The starting design is a nanobody modelled against a DUF3291 domain-containing protein from Parvicella tangerina. It lies along a helical face of the target, using all three CDR loops and part of its framework. All structures and outcomes here are computed, and no affinity has been measured.

Target sequence: MYVTVTYLRLKSPLKLFAFLKHVYHIMAQLRESDAKKYTTKGKFMNHYTVSLWPNEKSLKKFARSGAHQKAMKDISNIASEVKVYTYKSDTLPSWTKAKRLLNDNT

Starting nanobody: QVQLVESGGGSVQAGGSLRLSCAASGNTDSIRIMGWFRQAPGKEREGVAALLVDFGFQYYADSVKGRFTVSLDNAKNTVYLQMNSLKPEDTALYYCAADVNKRSISDNMGDAFDYWGQGTQVTVSA

Here is the predicted structure of the unmutated complex.
Amino acid sequence: MYVTVTYLRLKSPLKLFAFLKHVYHIMAQLRESDAKKYTTKGKFMNHYTVSLWPNEKSLKKFARSGAHQKAMKDISNIASEVKVYTYKSDTLPSWTKAKRLLNDNT
Amino acid sequence: QVQLVESGGGSVQAGGSLRLSCAASGNTDSIRIMGWFRQAPGKEREGVAALLVDFGFQYYADSVKGRFTVSLDNAKNTVYLQMNSLKPEDTALYYCAADVNKRSISDNMGDAFDYWGQGTQVTVSA
């Protein structure tokens, strides 16, 4: 299986509105996707996501379509920094490992 | 066509608790996101806690995580903010806000929610 780890830093507290609206639509897309597990962690301006996918095709199909694609087109308006790392694993990482993976590979 | 009415604000000593309520009326079936925002004098308005209706997703600002809990009573169309272990820095005007379902995703991507309450004051003394 494949794990993707995502980090986003909001540009300002006001971008929380647009961020939550995008998250709503992305969660609706995730509900209909092939994702096995997903969880998020937010710390004021900093937001992390980890997700588990059966294969790379399922991840790419999700990432390149729908609400996720629309959010990525708006990302420069919302975020000052974005990091993404994808690797093979059958389990979600701990948050400590997720942050380390992003720091070492982005 | 949504109205939001906050209640439950007041004055409390540090370490105390308050529970804010936000009752929604009107076209409440259209609500997708409900949340709490606050603004202290001389500061920018900030998000405190929010719920994505239908998904169980909850957001908390880092400054309140572990102390505040947001919840929704769908039968009453009421969102709550339980505030525990209050600190003087939590002193602010607290606003309830709601975002509604729209025809276009671009209509949903603005920098503000569609509906806002008038606010309720929370004052925490040392």

Residues are numbered sequentially along each chain, without an antibody numbering scheme, and every substitution is in the binder. The binder's Ile33, Phe37, Leu52 and Phe113 cover a patch formed by target Leu16, Phe17, Leu20, Val23 and Tyr24. In CDR3, Asp99 and Asp111 form salt bridges with target Lys21 and Lys15, respectively.

What does Met109Leu/Asp111Glu do in CDR3, where methionine rests on target Lys21 and His22 and aspartate pairs with target Lys15?

Prediction: The mutant ranks lower than the starting design, with no reliable pose. Both substitutions preserve chemical character, so side-chain shape or reach may matter, though either could be responsible.

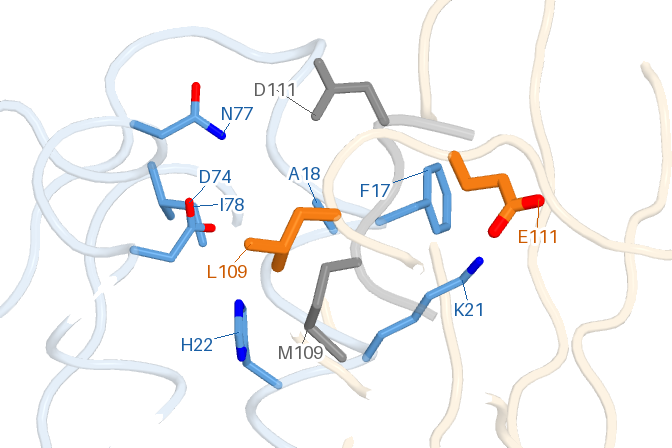
Met109Leu/Asp111Glu near target Phe17, Ala18, Lys21 and His22, with old side chains gray, new ones orange and target residues blue. These views use one predicted model apiece and draw its polar contacts as dashes; the text follows the consensus of the predictions, so the two can differ.

How about Leu52Ile/Asn108Ala? The CDR2 leucine touches target Val23 and Tyr24, and the CDR3 asparagine hydrogen-bonds to target His25.

Prediction: It is expected to be a weaker binder, and its placement is uncertain. Alanine cannot make a side-chain hydrogen bond, and isoleucine branches closer to the backbone; either might unsettle the fit.

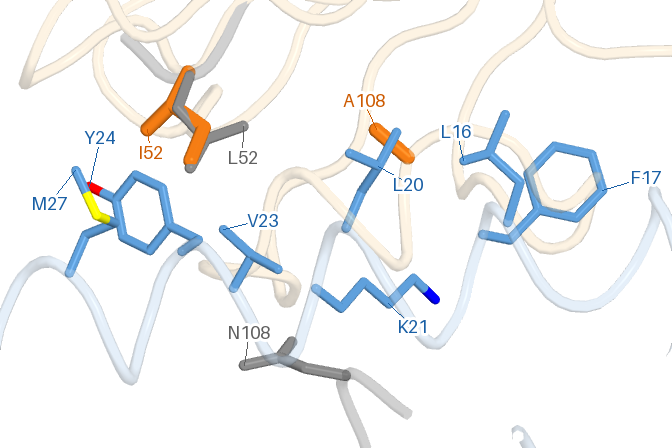
Leu52Ile/Asn108Ala, overlaid on the earlier pose, near target Leu20, Lys21, Val23 and Tyr24.

What follows from Phe57Tyr, which adds a hydroxyl to a CDR2 ring lying against target Met27 and Thr40?

Prediction: The modelled interaction gets weaker, and no dependable pose emerges. The hydroxyl may lack room or a hydrogen-bond partner in these largely nonpolar surroundings.

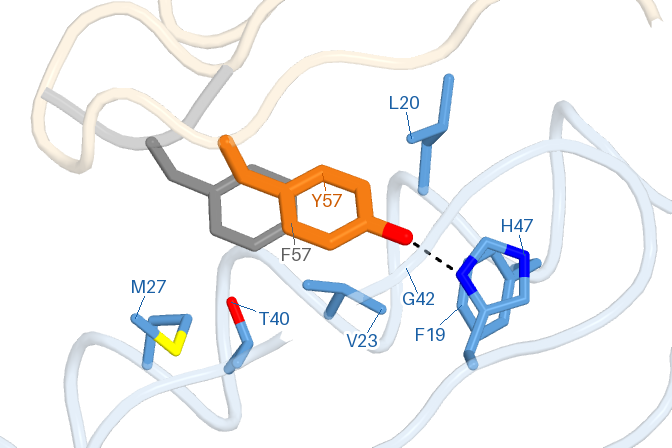
Phe57Tyr among target Phe19, Val23, Met27 and Thr40.

And Ile33Val, shortening a CDR1 side chain that contacts target Leu20, Lys21 and Tyr24?

Prediction: Predicted affinity falls, with the binding arrangement unresolved. Losing even one carbon plausibly loosens the packing at this central position. The starting design remains the best so far.

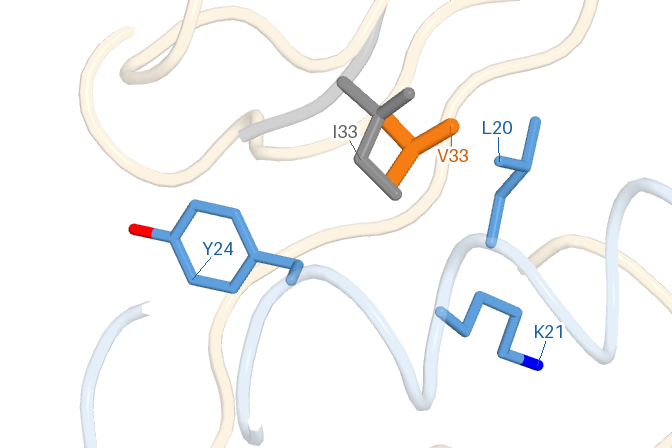
Ile33Val beside target Leu20, Lys21 and Tyr24.

What happens with Asn101Leu/Gly110Glu in CDR3? The asparagine has no lasting target contact, while the glycine backbone hydrogen-bonds to target Lys21.

Prediction: This mutant ranks higher and becomes the best design so far. Leu101 settles against target Lys21 and Tyr24, whereas Glu110 has no consistent partner here. Leucine covering the lysine's hydrocarbon stem and the tyrosine ring is a plausible explanation, although it is not tested alone.

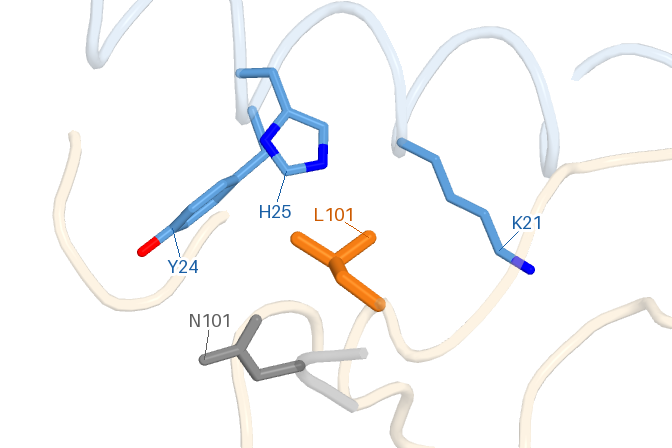
Asn101Leu beside target Lys21, Tyr24 and His25.

How does Met109Ile/Ala112Leu compare? Met109 now only grazes target Leu14 and Phe17, and the Ala112 backbone bonds to target Lys21.

Prediction: It is predicted to bind more weakly than the best design so far. Ile109 meets target Leu14, and Leu112 keeps the backbone bond while adding target Phe17 and Ala18. However, the pose shifts, and binder residues 59, 60 and 62 lose contacts with target Lys43 and Phe44. The local gains may not repay that loss.

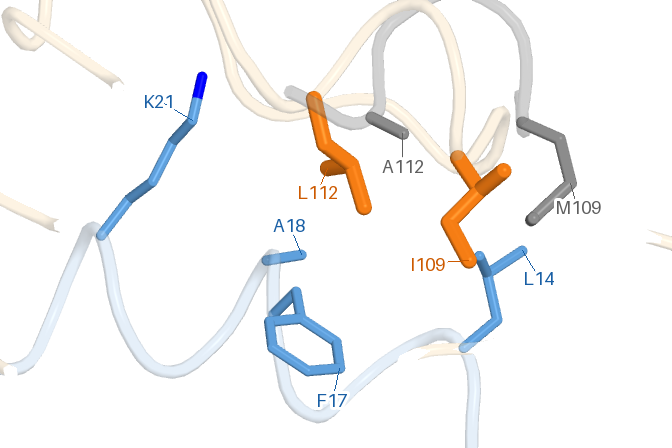
Met109Ile/Ala112Leu near target Leu14, Phe17, Ala18 and Lys21.

What about Asp54Gly/Phe55His in CDR2? The aspartate touches and hydrogen-bonds to target Tyr24, and the phenylalanine spans target Tyr24, Met27, Ala28 and Arg31.

Prediction: The mutant ranks much lower and has no trustworthy pose. Glycine removes a side chain and adds flexibility, while histidine offers a smaller, more polar ring, so both may erode packing around target Tyr24.

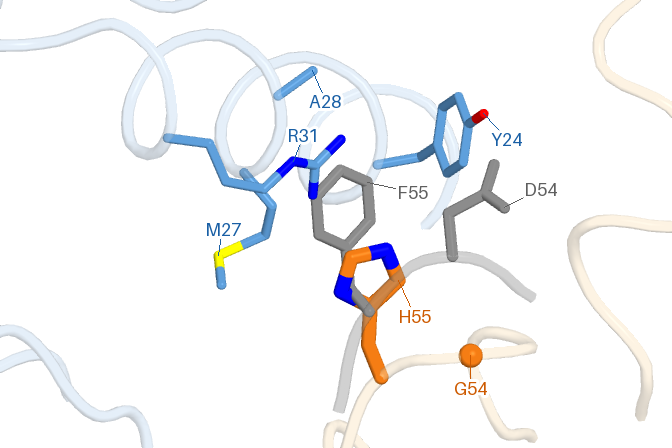
Asp54Gly/Phe55His near target Tyr24, Met27, Ala28 and Arg31.

What comes of Asp29Ser/Leu101Asn/Met109Ile/Ala112Leu? Asp29 has no regular partner, Leu101 covers target Lys21 and Tyr24, Met109 skims target Leu14 and Phe17, and Ala112 bonds through its backbone to target Lys21.

Prediction: Predicted affinity drops sharply, leaving the pose in doubt. The drop exceeds that of Met109Ile/Ala112Leu alone, which fits a useful role for Leu101, though Asp29Ser could contribute.

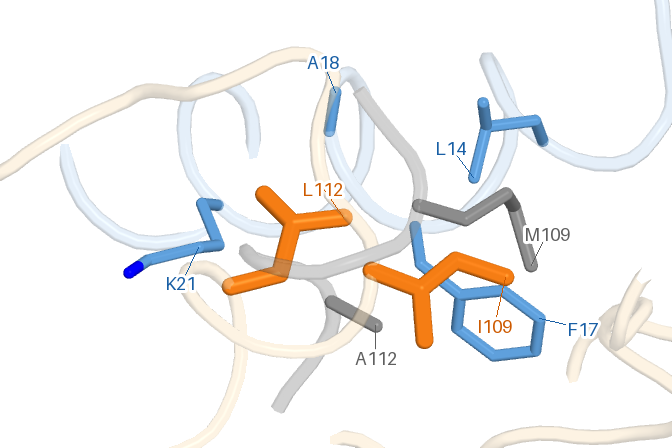
The Met109Ile/Ala112Leu portion of the mutant near target Leu14, Phe17, Ala18 and Lys21.

What is the effect of Arg103Asp, reversing a positive CDR3 charge that sits close to target Lys21?

Prediction: The modelled interaction gets stronger, and the substitution is carried forward. Asp103 forms a salt bridge with target Lys21, and binder Met109 gains contact with target Ala18. This lone substitution probably helps by replacing repulsion with attraction.

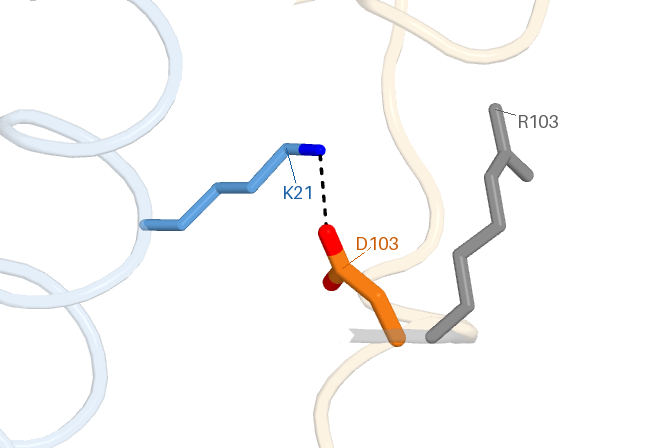
Arg103Asp beside target Lys21.

How does Arg32Trp/Tyr59Phe/Asp107Glu/Met109Trp fare? In order, the old residues touch target Tyr24; Leu16, Phe44 and His47; Lys70, faintly; and Ala18, Lys21 and His22.

Prediction: It is expected to be a much weaker binder. Both tryptophans reach target Phe17, Phe59 contacts target Leu20 and His47, and Glu107 pairs with target Lys15. Yet the nanobody shifts, separating its Ile33 and Leu101 from target Lys21 and its Phe37 from target Phe17. The large rings may displace existing packing.

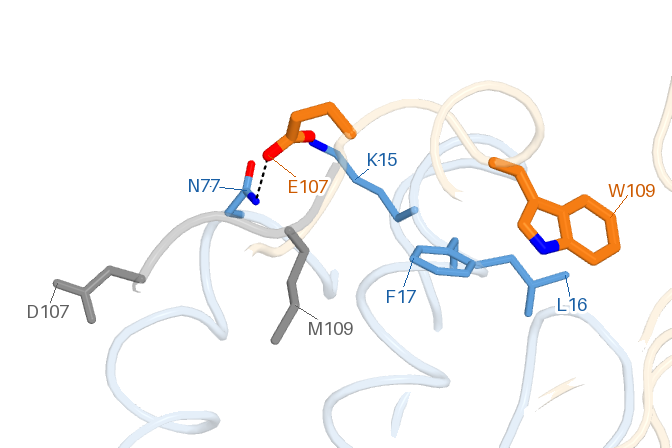
Asp107Glu and Met109Trp near target Lys15, Leu16, Phe17 and Asn77, with the old binder overlaid on the new pose.

Where does Arg32Tyr/Leu52Tyr/Asp54Pro/Ser104Ile rank? The first three old residues all touch target Tyr24, Leu52 also meets target Val23, and Ser104 has no stable contact.

Prediction: It ranks far lower, without a credible pose. Two added rings and a rigid proline may disrupt the fit around target Tyr24, but their effects cannot be separated.

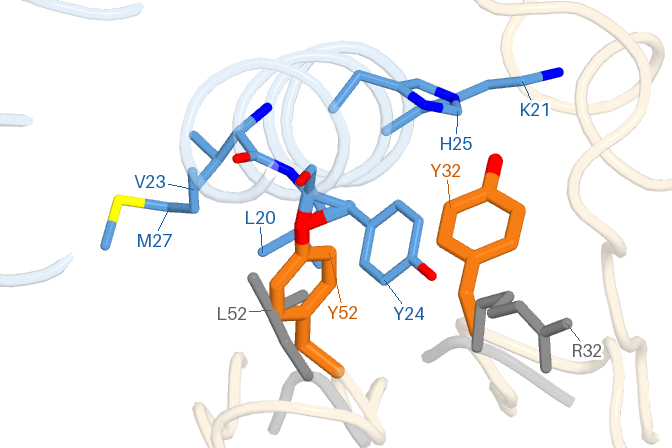
Arg32Tyr and Leu52Tyr near target Leu20, Val23, Tyr24 and His25.

What of Arg32Lys/Ser106Tyr/Asp111Glu/Phe113Arg? Arg32 leans on target Tyr24, Ser106 brushes target Lys70, Asp111 pairs with target Lys15, and Phe113 contacts target Phe17 and Lys21.

Prediction: The modelled interaction gets much weaker, and the pose is unreliable. One suspect among the four is Arg113, which would put positive charge beside a hydrophobic ring and a lysine.

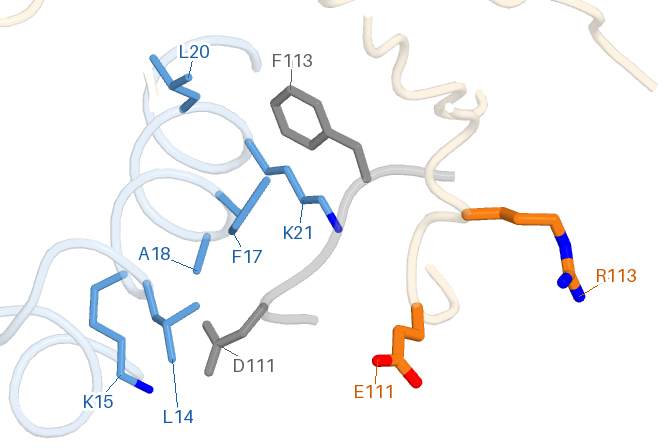
Asp111Glu and Phe113Arg, overlaid on the earlier pose, near target Lys15, Phe17 and Lys21.

What does Phe57Leu/Glu110Gly/Ala112Gln/Phe113Pro do? Phe57 now lies on target Phe19, Leu20 and Val23, the backbones of Glu110 and Ala112 both bond to target Lys21, and Phe113 touches target Phe17 and Lys21.

Prediction: Predicted affinity rises, making this the best design so far. The pose shifts, placing Leu57 on target Thr40 and Lys41. Gly110 and Gln112 retain the backbone bonds, and Pro113 stays on target Phe17, joined by binder Ile33 and Ala50, while binder Asp54 leaves target Tyr24. Smaller side chains may let the nanobody close around Phe17, though no single substitution can be credited.

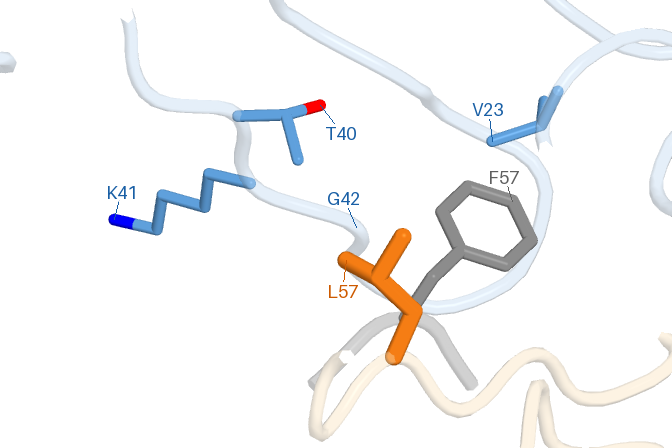
Phe57Leu near target Val23, Thr40, Lys41 and Gly42, with the old binder overlaid on the new pose.

How about Gln58Thr/Tyr59Ile in CDR2? The glutamine scarcely reaches target Gly42, while the tyrosine contacts target Phe19, Leu20, Gly42 and His47, hydrogen-bonding to the last.

Prediction: The mutant is predicted to bind more tightly, and both substitutions are kept. Thr58 hydrogen-bonds to target Lys43, and Ile59 nestles among target Leu16, Phe19, Leu20, Lys43 and His47. Binder Gly47 and Tyr60 gain backbone-to-backbone bonds with target Pro13 and Lys43, respectively. The compact pair probably lets the framework approach more closely, outweighing some lost CDR2 packing.

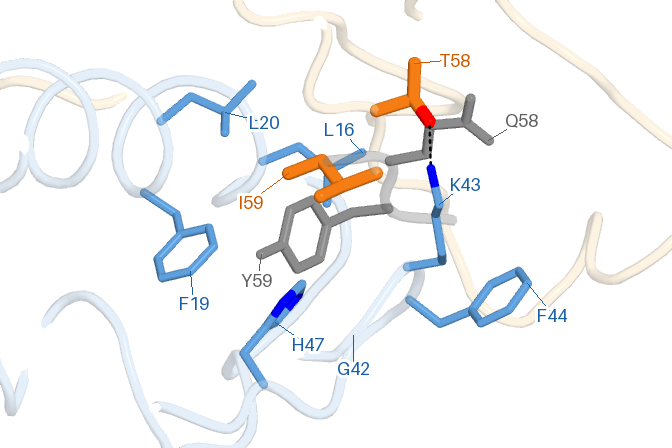
Gln58Thr/Tyr59Ile among target Leu16, Phe19, Leu20, Lys43 and His47.

What happens with Leu52Phe, at a position now resting on target Leu20 and Tyr24?

Prediction: Predicted affinity falls steeply. Phe52 keeps both contacts and adds target Val23, but binder Phe55 trades target Met27 for Tyr24, and binder Thr58 and Ile59 lose target Lys43. The site seems to suit leucine's shape, with the ring pushing its neighbours out of place.

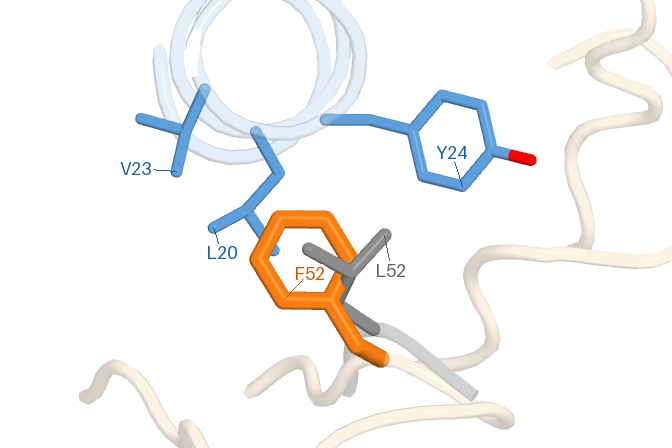
Leu52Phe beside target Leu20, Val23 and Tyr24.

And Arg32Val/Asn108Phe? The arginine touches and hydrogen-bonds to target Tyr24, and the asparagine backbone bonds to target Lys21.

Prediction: This mutant ranks much lower. Val32 still touches target Tyr24 and Phe108 lies on target Lys21 and His22, but both hydrogen bonds disappear. Binder Thr58 and Ile59 again lose target Lys43, suggesting that the new nonpolar contacts cannot replace the polar anchors.

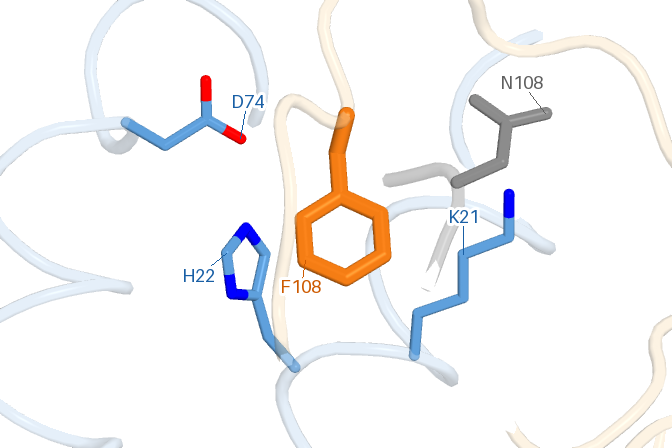
Asn108Phe near target Lys21, His22 and Asp74, with the old binder overlaid on the new pose.

What results from Ile59Tyr/Asp103Arg/Gln112Ala/Pro113Phe, restoring four starting residues? Ile59 sits among target Leu16, Phe19, Leu20, Lys43 and His47, Asp103 now just grazes target His25, the Gln112 backbone bonds to target Lys21, and Pro113 touches target Phe17.

Prediction: It is expected to be a far weaker binder. Ala112 and Phe113 preserve those contacts, but Tyr59 misses target Leu16 and Lys43, and Arg103 finds no steady partner. The pose shifts, pulling binder Ile33 and Ala50 off target Phe17 and binder Gly47 off target Pro13. The restored rings may prevent the closer fit.

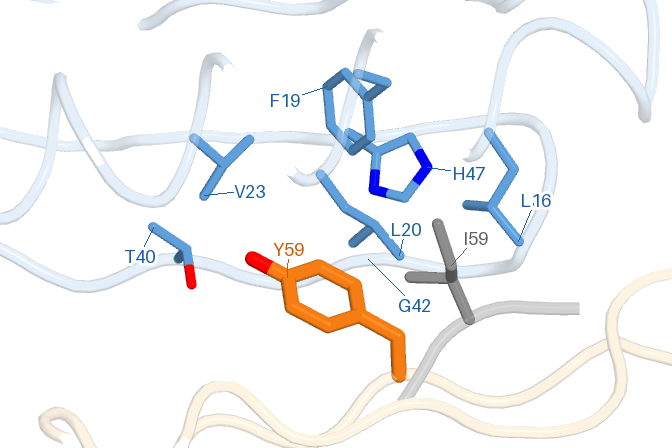
Ile59Tyr near target Leu16, Phe19, Leu20 and His47.

The best design overall carries Phe57Leu/Gln58Thr/Tyr59Ile/Asn101Leu/Arg103Asp/Ala112Gln/Phe113Pro, with position 110 back to glycine. It ranks far higher than the start, and its interface is modelled with confidence.

Final nanobody: QVQLVESGGGSVQAGGSLRLSCAASGNTDSIRIMGWFRQAPGKEREGVAALLVDFGLTIYADSVKGRFTVSLDNAKNTVYLQMNSLKPEDTALYYCAADVLKDSISDNMGDQPDYWGQGTQVTVSA

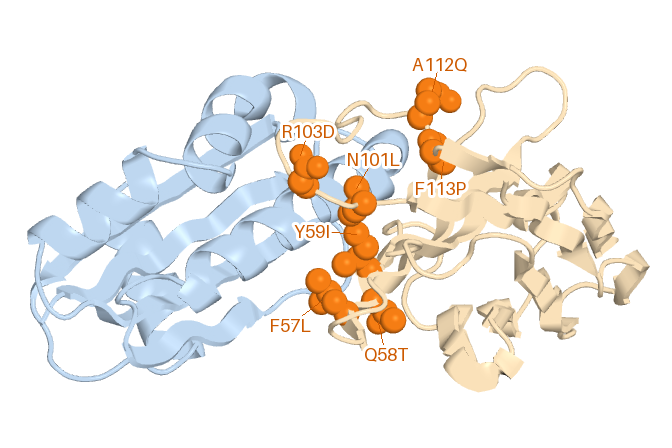
The whole final complex, with the target pale blue, the binder pale orange and side chains that differ from the start as orange spheres.

The predictions favor snug hydrophobic packing over target Leu16, Phe17, Leu20 and Tyr24. On the binder, that means isoleucine at 33 and 59, leucine at 52 and 101, and phenylalanine at 55, with Phe37 and the compact Ala50 and Pro113 around target Phe17. Several of these preferences come only from combined substitutions.

They also favor acidic partners for the target's positive charges: binder Asp99 for Lys21, Asp111 for Lys15 and Asp62 for Arg9, with aspartate preferred to arginine at 103. The binder's backbone at 108, 110 and 112 holds target Lys21, while its Thr58 and Tyr60 hold target Lys43 and its Arg32 bonds to target Tyr24.

The predictions disfavor positive charge near target Lys21, valine at binder position 33, tyrosine at 57 and an aromatic ring at 52. Added bulk looks especially costly when it gains a local contact but pulls the binder away from the target's Lys43 loop.